Side-chain changes in a minibinder against UspA

The binder covered a surface of the halobacterial universal stress protein UspA made up of a valine-rich strand, the loop leading into it and the ends of two helices. In the starting design, a 77-residue minibinder, the fourth strand paired with that target strand, while the first helix, third strand and nearby loops met the surrounding surface.

Target sequence: MVDNVLVPVDDSPQASAALEYALEEFPEASITALHVIELPEGYWMAFVNSEDDFPGYEKAHSRANALLEDAVEQVSDTDRDIETAVKTGKPAREIVEHAVENGFDQIVIGSHGRKRAGRLLFGSVSESVVRTAPMTVVVVHDA

Starting binder sequence: MHFAALLDAVIAELRRLYRAGEPQDEVELIDDDGERVTVYLMEDPDPDPDEPEPRRWFGFERRGVLVWIAAALIEQR

In silico complex, binder last:
């Protein structure tokens, strides 16, 4: 059975841990690393036309690709193909929408972990993903 | 045993219980390594008042990783 696993990535060590976990624990899965370029809310509303780029998009997109390439290189101890994707918007929203639109089976996301028994204690992005995702979410917290 | 196999087993057991009319708030499984995995049914403690029903998940922890399975995924027909 083939699984598609989405791994949101930023420049944090938790993102690298999540990517490593996905590679190790889902050895037959297709892995996609996703970075979301976040815009200020007021700025985002100014770009409702699909043909318009916001100022600086090319630079932001290049930085996002560099971040993804670096994250993939840090975990590339195998011949596994890791796909990459870049989205723009609110991180949790874009993560869940991308996972749904592309038929991902699981989201593996890093977090700072939990502090209180029986309660959800995540970073704001991972908490929002758990609350809204219709598929399985695996939260990898710091050791 | 890879985590993917454990996740499949958890989902299968939860679906089995649901289809048998025996849903549980807490389910215990033993993995291939002999470790106990306890799966809890959880409800969103801070639900969106605009939604008709609170979100629910089946959750478990194994070796420092938290897993959240949307209840709707288990309760599909």
């Amino acid at each position: 059975m083939v699984d598609n696993v989405l791994v949101p990535v930023d420049d944090s060590p938790q993102a690298s841990a999540a990517l490593e976990y996905a590679l190790e624990e889902f050895p037959e899965a297709s892995i996609t690393a996703l970075h979301v370029i976040e815009l200020p809310e007021g700025y985002w509303m100014a770009f409702v036309n699909s043909e318009d780029d916001f100022p600086g998009y090319e630079k932001a997109h290049s930085r996002a690709n560099a971040l993804l390439e670096d994250a993939v290189e840090q975990v590339s101890d195998t011949d596994r193909d890791i796909e990459t994707a870049v989205k723009t918007g609110k991180p949790a929203r874009e993560i869940v929408e991308h996972a749904v639109e592309n038929g991902f089976d699981q989201i593996v996301i890093g977090s700072h972990g939990r502090k209180r028994a029986g309660r959800l204690l995540f970073g704001s992005v991972s908490e929002s993903v758990v609350r809204t995702a219709p598929m399985t979410v695996v939260v990898v917290h710091d050791a | 045993m890879h985590f993917a196999a454990l996740l499949d087993a958890v989902i299968a057991e939860l679906r089995r219980l649901y289809r048998a009319g025996e849903p549980q708030d807490e389910v215990e499984l033993i993995d291939d390594d002999g470790e106990r995995v306890t799966v809890y049914l959880m409800e969103d403690p801070d639900p969106d008042p605009d939604e008709p029903e609170p979100r629910r998940w089946f959750g478990f922890e194994r070796r420092g990783v938290l897993v959240w399975i949307a209840a709707a995924l288990i309760e599909q027909r």

All structures were computed, and the binding outcomes were judged from them rather than measured. Each variant was made from the best design so far, called the parent, and compared with it.

With A70P, predicted binding came out far stronger than for the parent. Ala70, in the binder's fourth strand, had touched the target's Pro134, whereas proline lay against both Pro134 and Met135. Its rigid, nonpolar ring probably fitted this loop more fully and may also have steadied the binder's backbone. This variant became the parent.

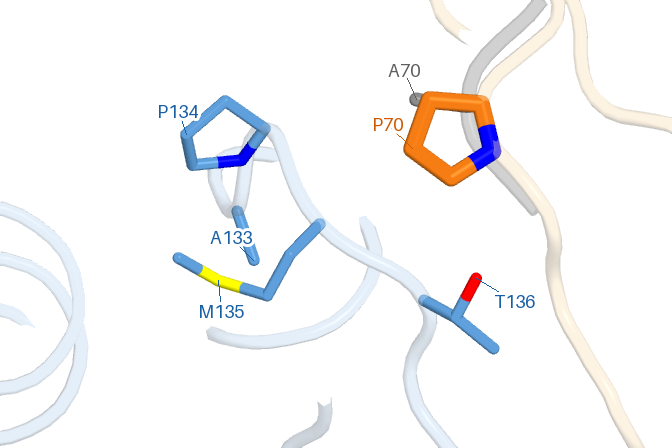
A70P beside target Pro134 and Met135, with the old side chain gray, the new one orange and target residues blue. Only one of the repeated predictions is pictured each time, with dashes for its possible hydrogen bonds; the text goes by what most predictions agree on, which may be fewer bonds.

Once W68M was made, the binder was predicted to grip about as tightly as the parent. Methionine kept the fourth strand's backbone hydrogen bond to target Val137 and the contact with Val130, and also reached Leu120. A flexible nonpolar chain apparently could stand in for the ring, but Trp68 was retained.

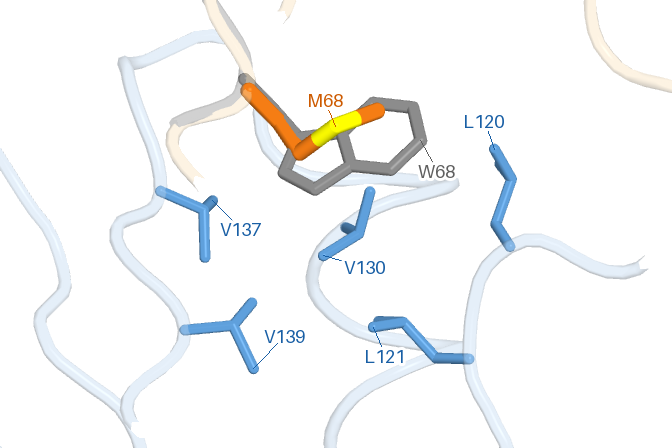
W68M with target Leu120, Val130 and Val137.

Under Y40R, the modelled interface became stronger. Neither tyrosine nor arginine at this second-strand position touched the target consistently. Elsewhere, binder Met42, Trp57 and Leu66 gained contacts with target Gly118, Leu120 and His141, respectively. The effect may have been indirect, though the contacts did not establish a cause. Arg40 was carried forward with Pro70.

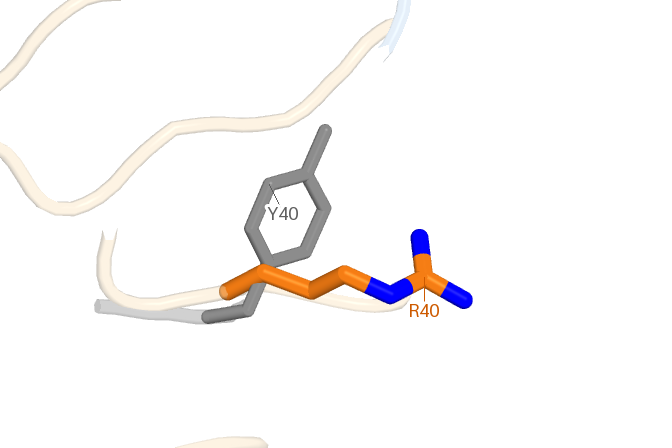
Y40R, with no target residue near enough to be drawn.

With M42F, computed binding was about equal to the parent's. Met42, in the binder's second strand, had rested against target Gly118, while phenylalanine found no lasting partner. That contact seemed to matter little, and the parent was kept.

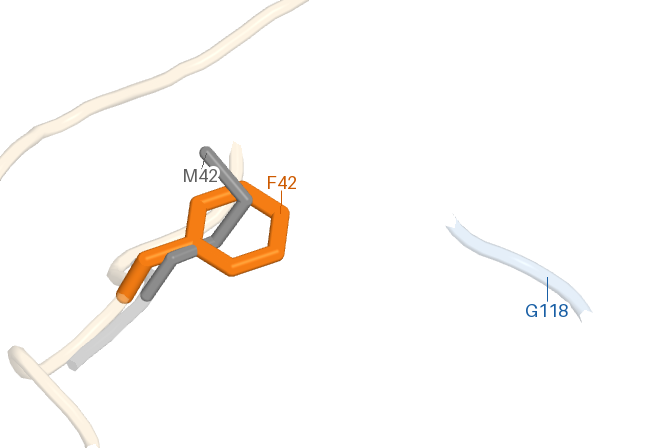
M42F with target Gly118.

Once P70L was made, the expected grip was far looser than the parent's. Leucine still touched target Pro134 but lost Met135. Since leucine is also nonpolar, proline's advantage probably lay in its compact shape or its restraint of the backbone. The binder kept Pro70.

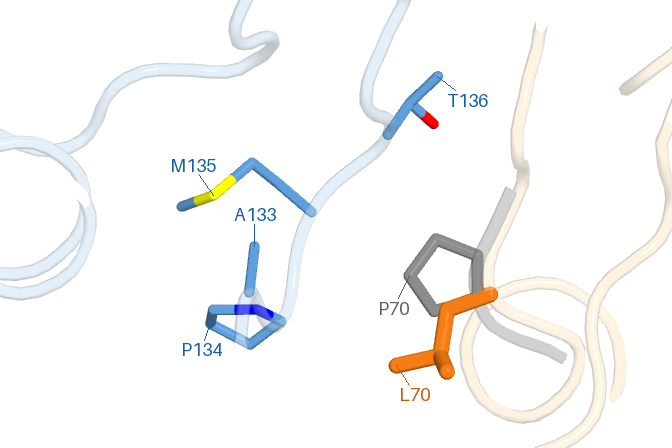
P70L with target Ala133, Pro134, Met135 and Thr136.

Under V67N, the predicted interface became much weaker. Val67, in the binder's fourth strand, had only grazed target Thr136, Val137 and Val138, and asparagine settled against Val138, so these contacts alone did not explain the loss. A polar amide may be costly to bury here, and asparagine favors strands less than valine does. Valine stayed.

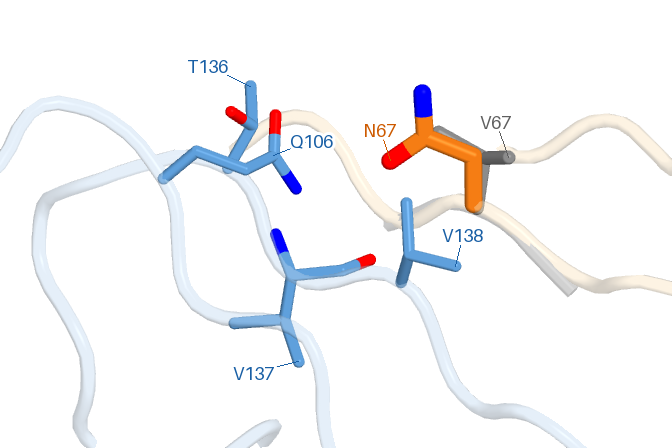
V67N with target Thr136, Val137 and Val138.

With V65R, modelled binding came out far weaker than for the parent. At this fourth-strand position, arginine met the same target residues as valine: Tyr21, Val138 and Val140. The likely penalty was a long, charged side chain in a largely nonpolar patch, although binder contacts with target Gly118 and Leu120 also lapsed. The mutation was dropped.

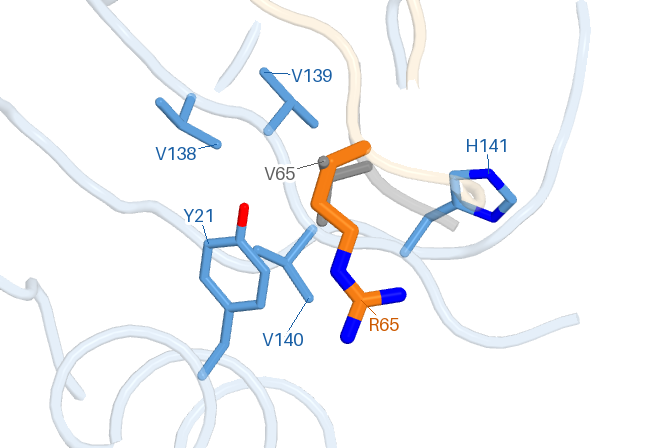
V65R with target Tyr21, Val138 and Val140.

Once L7H was made, the binder was expected to hold about as tightly as the parent. Leu7, in the binder's first helix, had lain against target Gln106 and Thr136. Histidine kept both contacts and formed hydrogen bonds to these polar residues, perhaps only repaying the cost of shedding water. Leucine was retained.

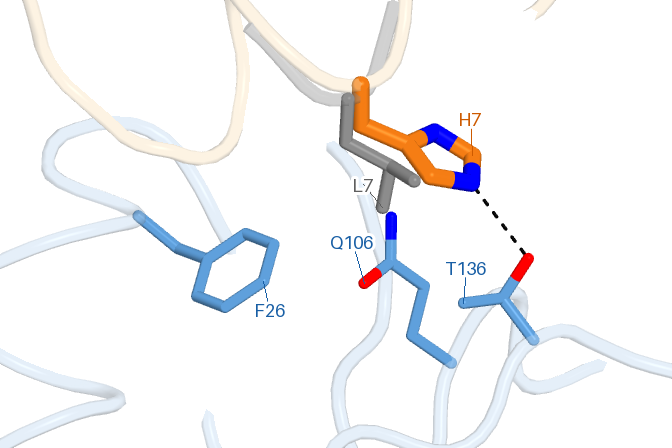
L7H with target Phe26, Gln106 and Thr136.

Under R55W, the computed interface became weaker. From a binder loop, Arg55 had hydrogen-bonded to the backbone of target Val130, Arg131 and Ala133, at the end of a helix. Tryptophan instead leaned on target Ala133 and Pro134. Arginine suits the free carbonyl groups at a helix end, and nonpolar contact apparently could not replace those bonds. The parent stood.

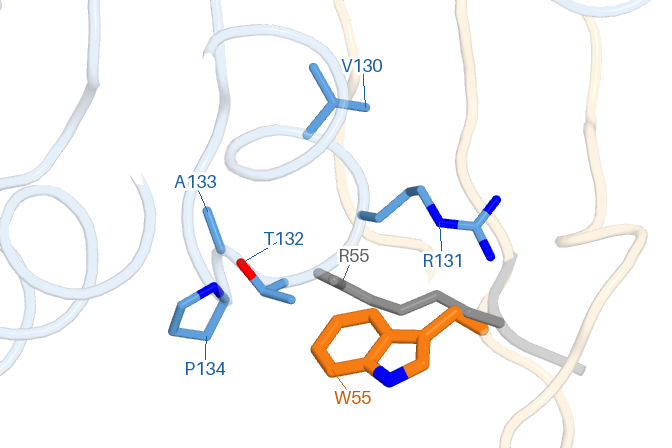
R55W with target Val130, Arg131, Ala133 and Pro134.

With H2K, predicted binding roughly matched the parent's. Like histidine, lysine near the binder's amino terminus bonded to the backbone of target Glu24 and touched Pro27. It added a salt bridge to Glu24, and binder Glu61 formed another with target Lys115. Such pairs may be worth little when exposed to water. The binder kept His2.

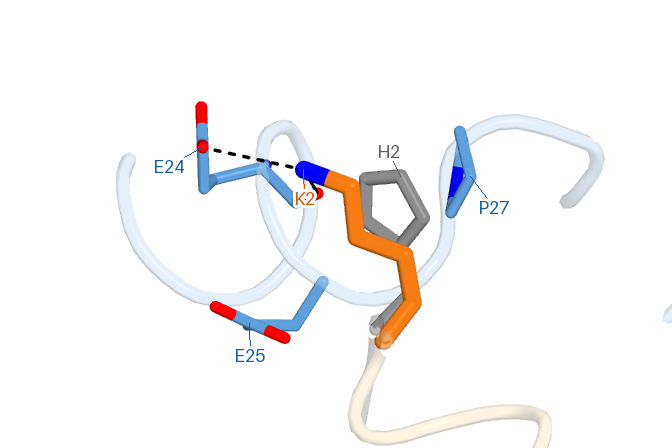
H2K with target Glu24, Glu25 and Pro27.

Once L66R was made, the modelled grip was about as tight as the parent's. Arginine lost leucine's contacts with target Arg116 and His141 but preserved the backbone hydrogen bond to Val139. This fourth-strand position seemed to contribute mainly through its backbone. The mutation was not carried forward.

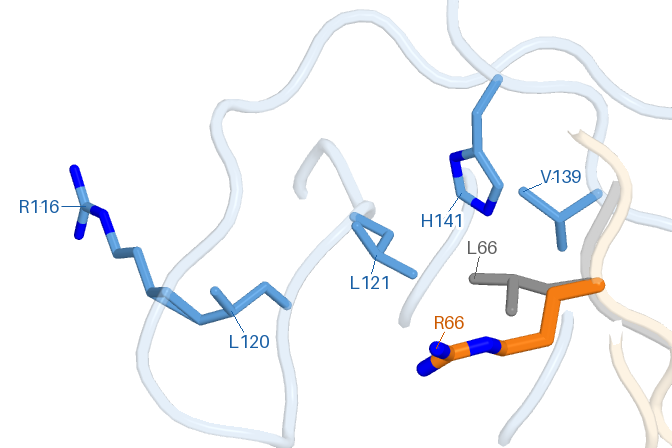
L66R with target Arg116, Val139 and His141.

Under P70A, the predicted interface became far weaker. Restoring the starting alanine left the contact with target Pro134 and removed that with Met135, just as leucine had. Proline's advantage therefore persisted in a binder carrying Arg40, and proline stayed.

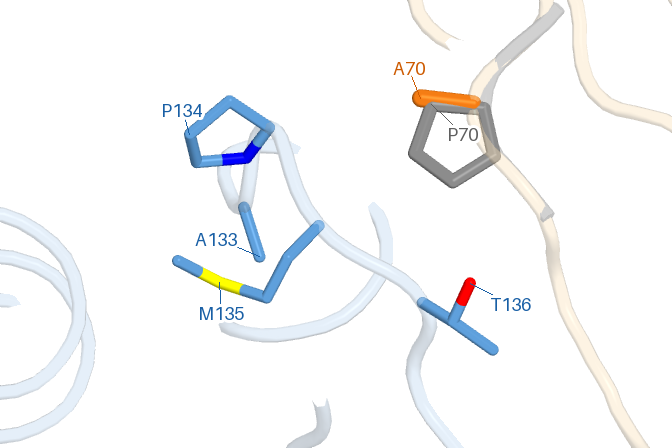
P70A with target Pro134 and Met135.

With D44L, computed binding came out about level with the parent's. Asp44, in a binder loop, had formed a salt bridge with target Arg131, and leucine lay against that same residue. Arginine has a hydrocarbon stem as well as a charged tip, so one kind of contact may have offset the other. Aspartate was retained.

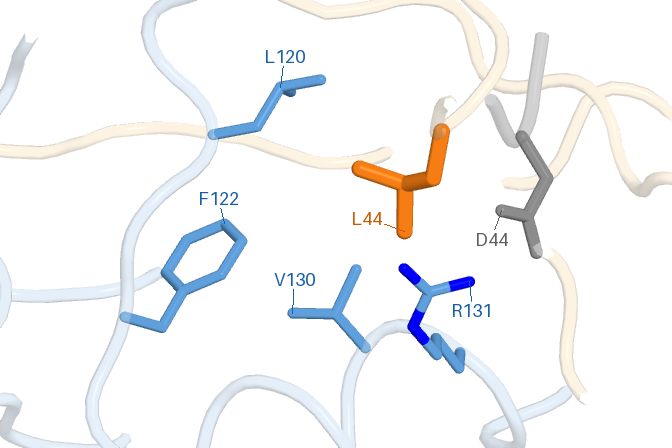
D44L with target Leu120, Phe122, Val130 and Arg131.

Once F3K was made, the binder was predicted to grip far more loosely than the parent. Phe3, in the binder's first helix, had nestled among target Tyr21, Glu25, Phe26 and Val138. Lysine kept only Glu25, forming a salt bridge with it, and binder His2 lost its hold on target Glu24 and Pro27. The charge pair apparently could not repay the lost nonpolar packing, and the mutation was dropped.

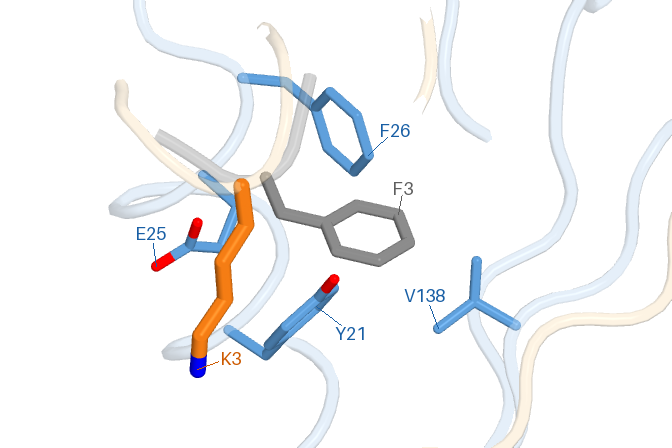
F3K with target Tyr21, Glu25, Phe26 and Val138.

Under M42E, the modelled interface became neither stronger nor weaker. Glutamate, like phenylalanine at this position, gave up target Gly118 without finding another stable partner. This again suggested a peripheral site, and the binder kept Met42.

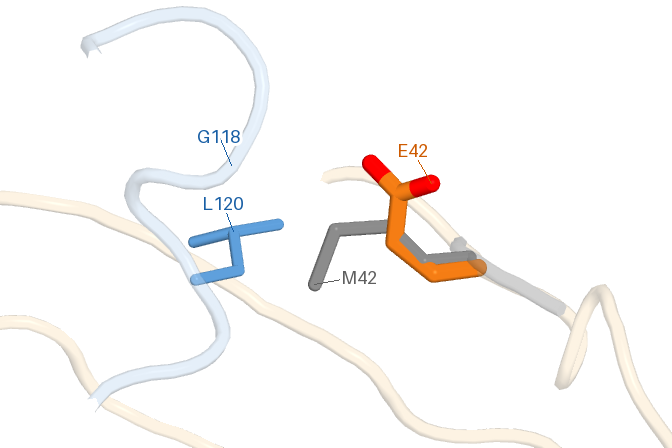
M42E with target Gly118 and Leu120.

With F3M, predicted binding came out stronger than for the parent. Methionine preserved the contacts with target Tyr21, Glu25 and Phe26 and the backbone hydrogen bond to Glu25, though it no longer reached Val138. Binder His2 also came to rest against target Glu25. The flexible nonpolar chain may have fitted the aromatic patch more comfortably than a rigid ring. This variant became the parent.

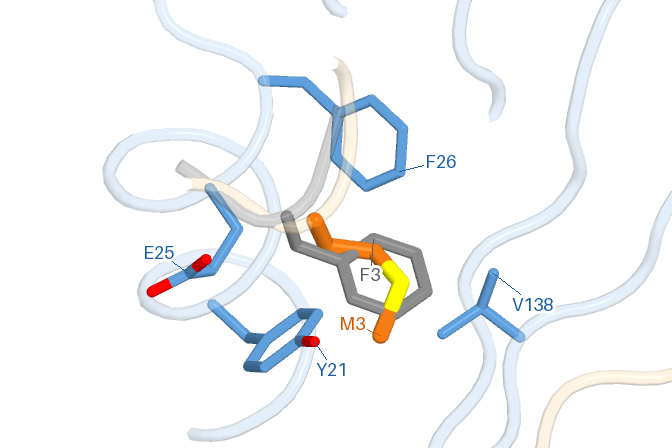
F3M with target Tyr21, Glu25, Phe26 and Val138.

Once M3H was made, the expected grip was looser than the parent's. Histidine kept methionine's partners, reached target Val138 and added a hydrogen bond to Tyr21, while binder His2 lost its contact with target Glu25. Burying a polar ring probably cost more than the added contacts returned. The binder kept Met3.

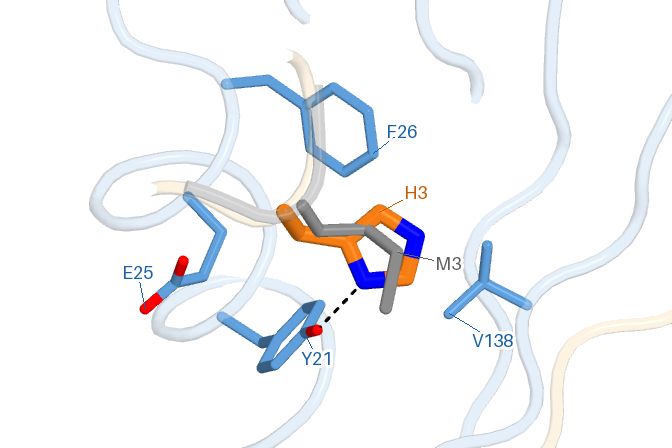
M3H with target Tyr21, Glu25, Phe26 and Val138.

Under A4M, the computed interface remained about as strong as the parent's. Ala4, in the binder's first helix, had touched target Phe26 and shared a backbone hydrogen bond with Glu25. Methionine kept both and extended to target Asp3, Pro27 and Glu28, a largely acidic surface that may offer little to a nonpolar chain. Alanine was retained.

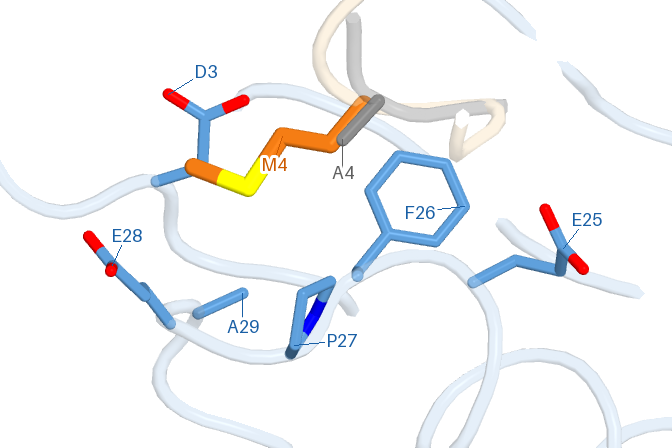
A4M with target Asp3, Glu25, Phe26, Pro27 and Glu28.

The best design overall was F3M+Y40R+A70P. Its interface was modelled with confidence, and its predicted binding was far stronger than that of the starting design.

Final binder sequence: MHMAALLDAVIAELRRLYRAGEPQDEVELIDDDGERVTVRLMEDPDPDPDEPEPRRWFGFERRGVLVWIPAALIEQR

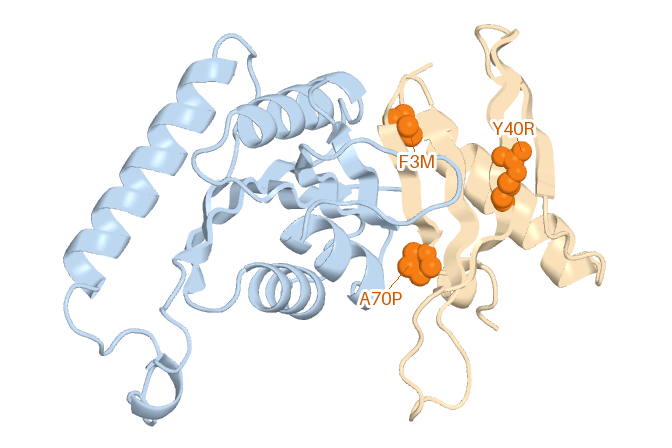
The final complex, with the target pale blue, the binder pale orange and the side chains changed by F3M+Y40R+A70P as orange spheres.

Taken together, the predictions favored a binder whose positions 66 and 68 paired through the backbone with target Val139 and Val137, with some latitude in their side chains. Along that binder strand they favored nonpolar valines at 65 and 67 and, strongly, proline at 70 against target Pro134 and Met135. Beyond it they favored a nonpolar residue at binder position 3, methionine ahead of phenylalanine, against target Tyr21 and Phe26, and arginine at binder position 55 to bond with the target's helix end. Arginine at binder position 40 also helped, for reasons the contacts left unclear.

The changes to avoid in the binder, by these predictions, were charged or polar residues at 3, 65 and 67, alanine or leucine at 70, and tryptophan at 55. Its positions 2, 4, 7, 42 and 44 tolerated the mutations tried, but extra salt bridges, hydrogen bonds or contacts there brought no clear predicted gain.